# A nanobody against an archaeal DUF3368 protein

We began with a nanobody modelled against a DUF3368 domain-containing protein from a Thermoprotei archaeon, its CDR3 loop lying along a target strand.

Target sequence, possibly a single domain: MQKLNASFDSTPLIYFAKARKIEILLNLFNPIIDREVYREAVERGISKGFRDALLIRDIVKSGNIRIIDVKIDVSKYLKIYRIGRGEISTIFLVKRGDADLAIIDDSYARNIAKKWG

Starting nanobody: EVQLVESGGGLVRAGGSLRLSCAASLRPDTRSRYLMGWFRQDPGKEREFVAAIRLGDGRPSYPDSVKGRFTISKDNARNAVYLQMNNLKPEDTAVYYCAVIPVIPSPGGRFAYWGQGTQVTVSS

A model of the two together, with the target as the first chain:
């Protein structure tokens, strides 16, 4: 069933997985993530033994979280805004129209995203 | 607090049309930070996304089930969105809820503000 697309940064994705609240989000939205967010939340989390990382991996494998590779050079934005690569990618998924909204934990990054429109 | 008022529901025969309206209490200076849209719900089921429009740039989104039949539009002066529903089918029967959704929601805040819902019934 097609829903509104919500792009997630790694921190809020991990938070919802730890709190066992991802299914609430799935009722309203289709979560999408950049490859870097997957690497951070899943691959790095599994290497550290975090169980929330296994949950996220399984949800991605089932097709309930979609990975979209944001193929842009973000290096200039990293210099200017001093926010993470995952946060920049999460914002760009909304700007490109792949996502309808962006879920970002960091208040500084959210303010930058609001400025970008 | 965002307040929402839906209208325009009713009973219609299959193949007919209805136009839903939703007015929202949004400030003009922050309106562009939201999308507005419609979800529908059958009894005992989860709410299903129907249509949304970004108030900042007017970009619409639709699922495949309604593409070509439903059109969402906005009226900035009235803080309103409209859902034109054409070629209605019995499976479109549901309670239709208007929603206002921040494009960049706060993690601890609301992800959506909901209206009370309006019944749409499509008879065969």
């Amino acid at each position: 069933m097609q829903k509104l697309n919500a792009s997630f940064d790694s921190t809020p994705l991990i938070y919802f997985a730890k709190a066992r609240k991802i299914e609430i989000l799935l009722n309203l939205f289709n979560p999408i993530i950049d490859r870097e967010v997957y690497r951070e939340a899943v691959e790095r989390g599994i290497s550290k033994g975090f169980r929330d990382a296994l949950l996220i991996r399984d949800i991605v494998k089932s097709g309930n979280i979609r990975i979209i590779d944001v193929k842009i050079d973000v290096s200039k934005y990293l210099k200017i805004y001093r926010i993470g690569r995952g946060e920049i990618s999460t914002i760009f998924l909304v700007k490109r129209g792949d996502a309808d909204l962006a879920i970002i934990d960091d208040s500084y990054a959210r303010n930058i995203a609001k400025k970008w429109g | 607090e965002v307040q929402l008022v839906e209208s325009g529901g009713g009973l219609v025969r299959a193949g007919g049309s209805l136009r839903l309206s939703c007015a929202a209490s949004l400030r003009p200076d922050t309106r562009s930070r939201y999308l507005m849209g419609w979800f529908r719900q059958d009894p005992g089921k989860e709410r299903e996304f129907v249509a949304a429009i970004r108030l900042g740039d007017g970009r619409p989104s639709y699922p495949d089930s309604v593409k070509g039949r439903f059109t969402i539009s906005k009226d900035n002066a009235r803080n309103a969105v409209y859902l034109q529903m054409n070629n209605l089918k019995p499976e479109d029967t549901a309670v239709y809820y208007c929603a206002v959704i921040p494009v960049i929601p706060s993690p601890g805040g609301r992800f959506a503000y909901w209206g009370q819902g309006t019944q749409v019934t499509v008879s065969s």

Numbering ran sequentially along each chain, without an antibody scheme. In CDR3, V103 paired its backbone with target A102, and F111 rested on target F16, F29 and I103. CDR1 and CDR2 sat near target D100, while framework F39 and F49 covered target L4.

Every structure and binding effect here was computed, not measured. Each trial made one or more swaps in the parent, the best design up to that point.

## CDR3 and its neighbouring loops

Trial 1 was I101T/V103P/I104V. Binder I101 grazed target L4 and L101, V103 bonded to target A102, and I104 lay against target R110, A113 and K114. We looked at predicted binding, and the result was a large loss relative to the parent. No reliable pose emerged. Proline lacks a backbone NH and may have broken the strand pairing, but no swap was isolated.

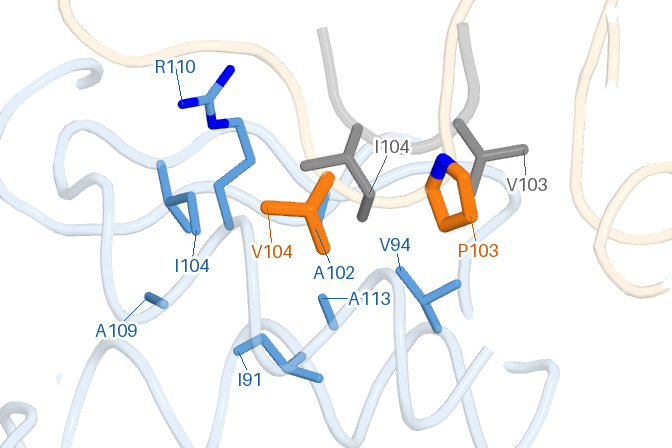
I104V and V103P near target A102, R110 and A113, with old side chains gray, new ones orange and target residues blue. Throughout, dashed lines are the polar contacts of just the one model drawn; the description keeps to bonds found in a majority of the models.

Trial 2, R59E/V103I/I104E, revisited the binder residues beside target A102 and R110 and added R59, which skimmed target K95, R96 and G97. Predicted affinity fell sharply. Again the binder could not be placed with confidence. Glutamate may have suited position 104 poorly, though any of the swaps could have contributed.

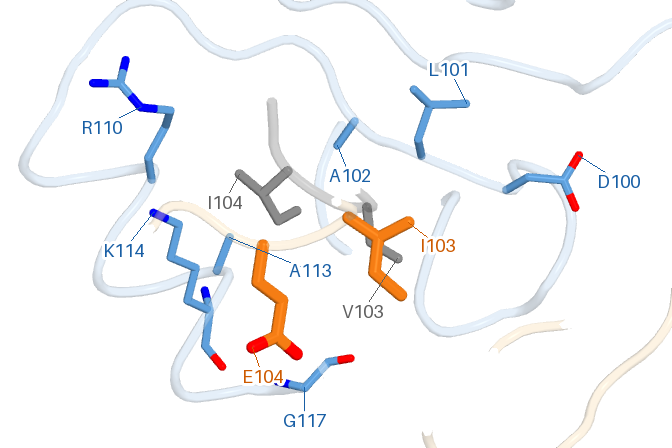
V103I and I104E, superimposed on the parent's pose, near target A102, R110 and K114.

Trial 3, R33→L, replaced a CDR1 arginine that sat close to another positive charge, target K114. A note on this swap: modelled binding went up. Leucine packed against that lysine, probably trading repulsion for nonpolar contact. This variant became the parent.

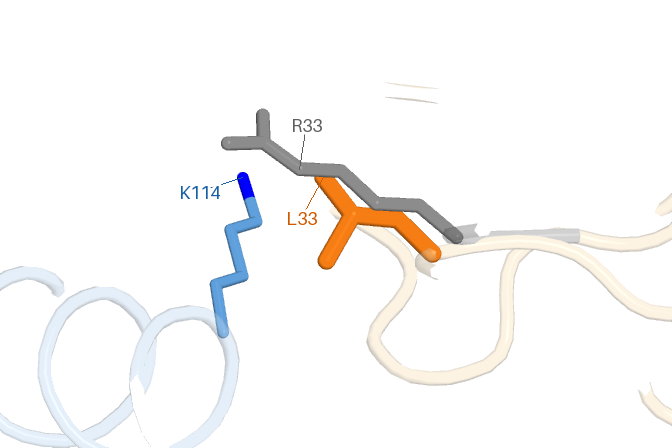
R33L beside target K114.

Trial 4, P105→H, changed a CDR3 proline resting on target L101 and I103. When binding was computed, the result was a gain over the parent, and the swap was carried forward. Histidine kept that packing and added backbone hydrogen bonds with target A102 and I104. Removing proline frees a backbone NH, which plausibly let the strand pairing extend. CDR1 also shifted, with S32 and L33 reaching target W116.

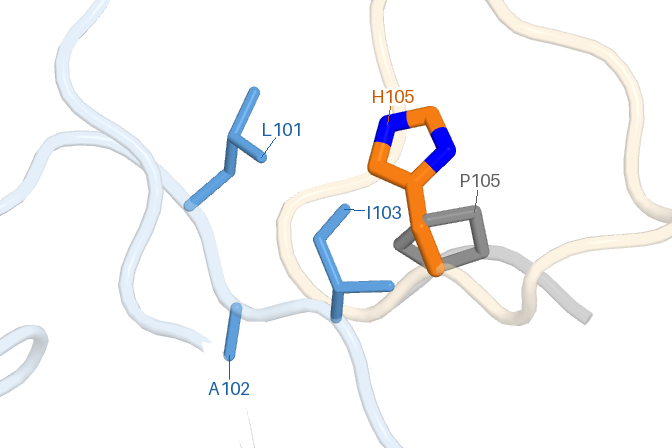
P105H alongside target L101, A102 and I103.

## The flanks of the strand

Trial 5 combined R59Y/I104L/S106T. Binder R59 now touched target G97, I104 met target A109, I112 and W116, and S106 hydrogen-bonded to target D106. Predicted affinity went down. Yet tyrosine bonded to the backbone of target G97, leucine remained among hydrophobic neighbours, and threonine kept serine's bond. Binder L35 slipped off target L101, but the contacts offered no clear explanation.

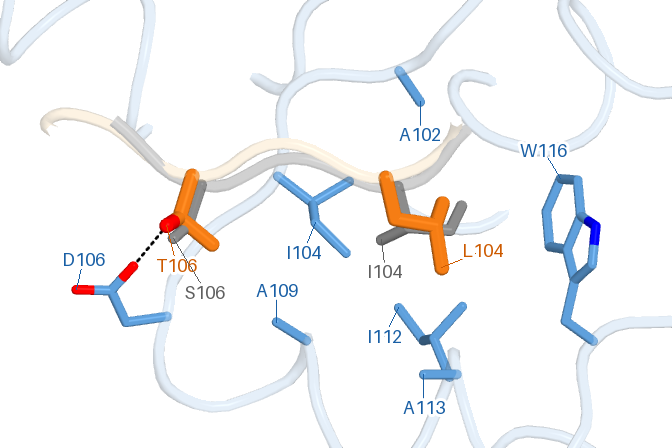
I104L and S106T among target D106, I112, A113 and W116.

Trial 6, R59→D, reversed the charge of the CDR2 residue lying against target G97. The thing to note was a steep drop in expected binding. Aspartate made no lasting contact, and CDR1 lost its hold on target W116. The shorter side chain may simply have lacked reach, and the nearby positive charges of target K95 and R96 did not rescue it.

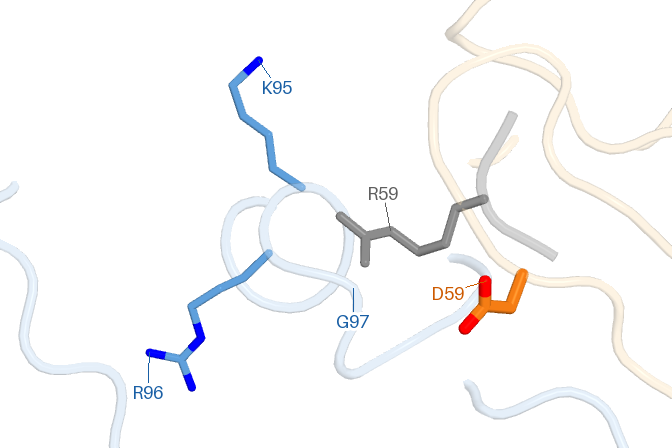
R59D near target K95, R96 and G97.

Trial 7, P102→S, changed a CDR3 residue that only brushed target L101. The test of predicted binding gave parity with the parent, which we kept. Serine stayed just as peripheral, although binder L35 lost contact with target L101. The proline ring seemed dispensable here.

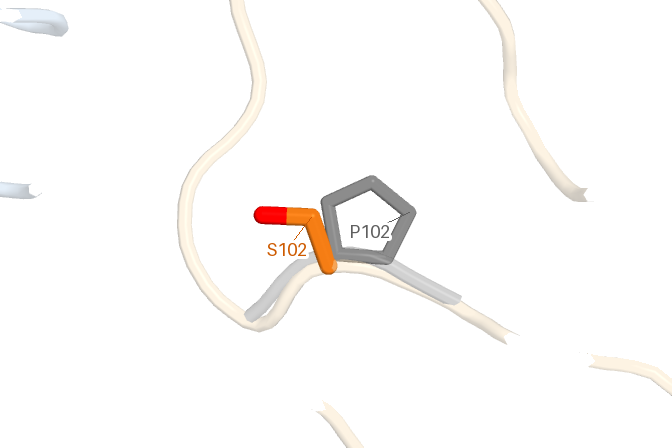
P102S, with no target residue close enough to be drawn.

Trial 8, S32→I, altered a CDR1 residue whose backbone hydrogen-bonded to target W116. Predicted affinity stayed about the same, and the swap was not retained. Packing against that tryptophan replaced the bond, perhaps a roughly even exchange.

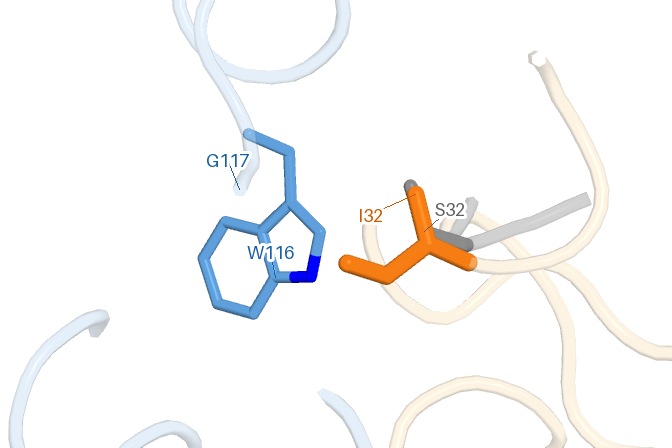
S32I beside target W116 and G117.

Trial 9, S106→R, replaced the CDR3 serine that touched and bonded to target D106. Here we noted that computed binding went down. Arginine formed no salt bridge with that aspartate and merely grazed target I104 and S107, while binder S32, L33 and V103 came away from target W116. The long side chain probably fitted poorly despite its complementary charge.

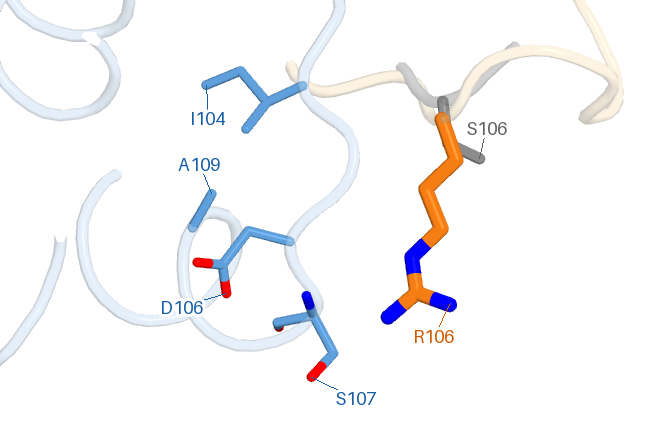
S106R near target I104, D106, S107 and A109.

Trial 10, S106→G, removed that same side chain from beside target D106. We examined modelled binding and found a loss against the parent. Glycine had no hydrogen bond there and only faint contact, and binder P107 left target Y15. Both single swaps suggested that this position benefited from close contact with target D106.

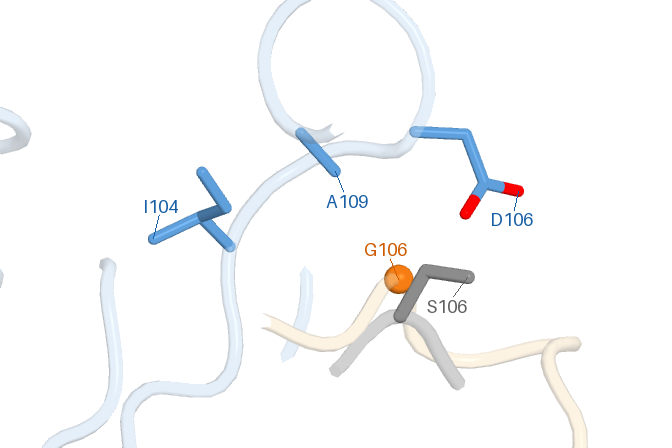
S106G near target I104, D106 and A109.

Trial 11 made R59→Y alone, at the contact with target G97. Predicted affinity declined. Tyrosine kept the packing and added a hydrogen bond to that glycine's backbone, but CDR1 moved off target A113 and W116. A local gain may have cost a better fit elsewhere. This swap could also have contributed to the loss in trial 5.

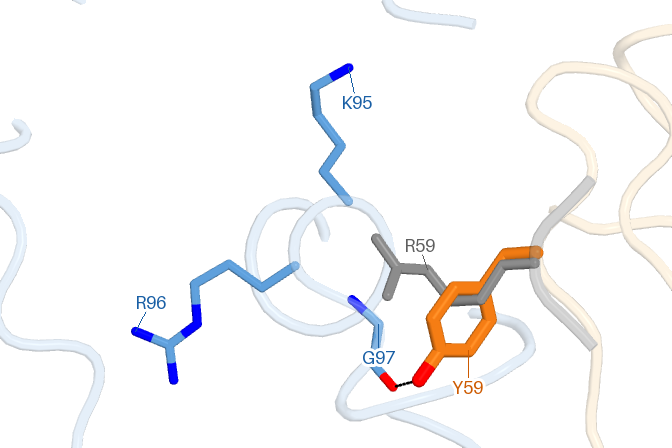
R59Y beside target K95, R96 and G97.

## CDR1 and CDR3 together

Trial 12 was L33T/P102A/H105P. Binder L33 leaned on target A113 and W116, P102 skimmed target L101, and H105 paired with the target strand. For this combination, we noted far weaker predicted binding. Threonine moved to target K114 and alanine remained marginal. Proline kept the packing but lost the backbone bonds, the reverse of trial 4, making it the likeliest cause, though not an isolated one.

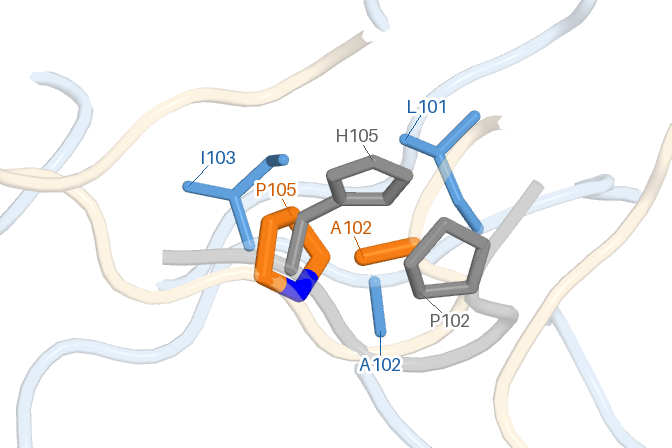
H105P and P102A along target L101, A102 and I103.

Trial 13 was L33R/H105L/S106Y. In the parent, L33 touched target A113 and W116, H105 bonded to target A102 and I104, and S106 bonded to target D106. Binding was computed again, and the result was a gain, giving us a new parent.

Leucine preserved the strand bonds and packing, so those had not required histidine. Tyrosine lay across target D106 and A109. Arginine, back at position 33, now bonded to the backbone of target A113 and packed against target A113 and K114. Its earlier drawback may therefore have depended on the pose. No single swap could claim the gain.

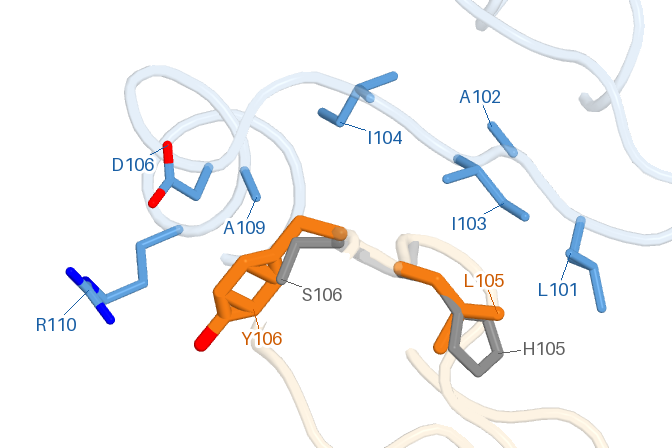
H105L and S106Y with target L101, I103, D106 and A109.

Trial 14 was S32W/V103M/Y106N. Binder S32 now bonded to the backbone of target W116, V103 touched that tryptophan while pairing with target A102, and Y106 covered target D106 and A109. Predicted affinity dropped heavily. The new tryptophan settled on target K114, K115 and G117, methionine kept its backbone bond but left target W116, and asparagine moved to target R110. Binder R33 also lost target A113. Extra bulk may have displaced the loops, though the swaps could not be separated.

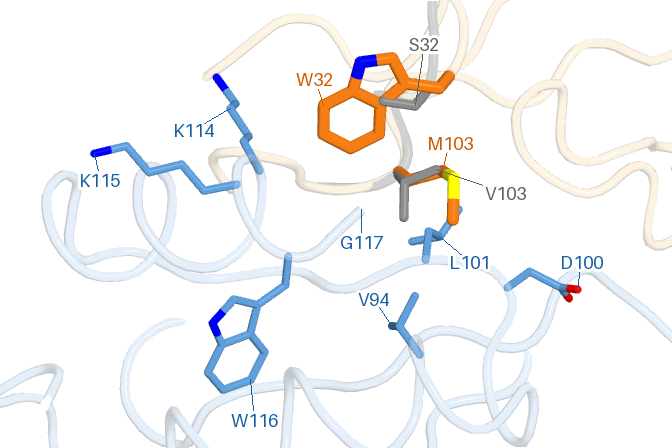
V103M and S32W near target L101, K114, K115 and W116.

Trial 15, S32G/L105P/Y106S, changed the binder residues engaging target W116, the strand and target D106, respectively. The note this time: expected binding went down greatly. Glycine held no stable contact, proline lost the strand bonds, and serine only brushed target R110 and K114. Serine had served at 106 in earlier parents, so suspicion again fell on proline, without clearing the other swaps.

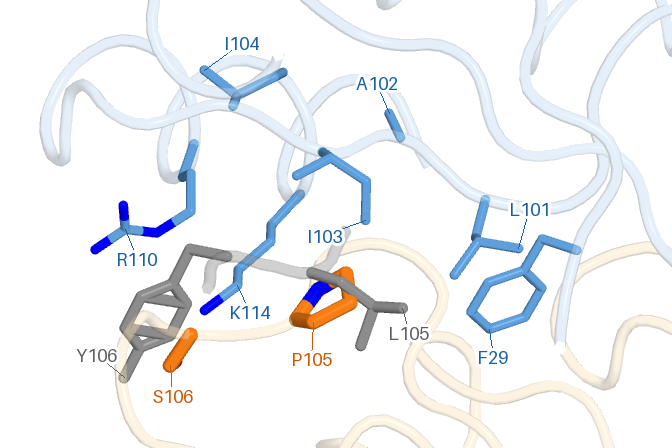
L105P and Y106S near target L101, I103, R110 and K114.

## The whole interface

The best design came from trial 13, with predicted binding far better than at the start. Since position 33 had returned to arginine, its net changes were just P105L/S106Y.

Final nanobody: EVQLVESGGGLVRAGGSLRLSCAASLRPDTRSRYLMGWFRQDPGKEREFVAAIRLGDGRPSYPDSVKGRFTISKDNARNAVYLQMNNLKPEDTAVYYCAVIPVILYPGGRFAYWGQGTQVTVSS

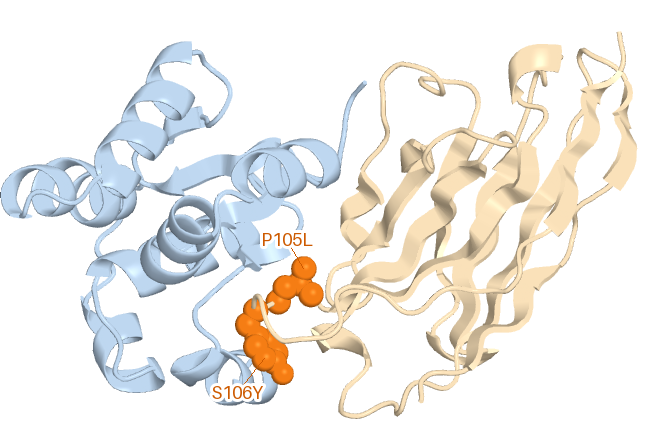
The final complex, with the target pale blue, the binder pale orange and side chains that differ from the start as orange spheres.

So what did this target want? The predictions favored a CDR3 paired backbone to backbone with target A102 and I104, through binder positions 103 and 105. That meant valine at 103 and, at 105, a residue with a free backbone NH and a side chain covering target L101 and I103, as leucine or histidine did. Binder I104 supplied hydrophobic packing toward target I112 and W116. Position 106 did best in close contact with target D106, through serine or tyrosine.

Around that core, the predictions favored arginine at binder position 59 and a CDR1 resting against target A113 and W116, with leucine or arginine at 33 depending on context. They argued against proline at binder position 105, glycine or arginine at 106, and aspartate or tyrosine at 59. They also suggested caution at binder positions 103 and 104, which were only ever changed alongside other swaps.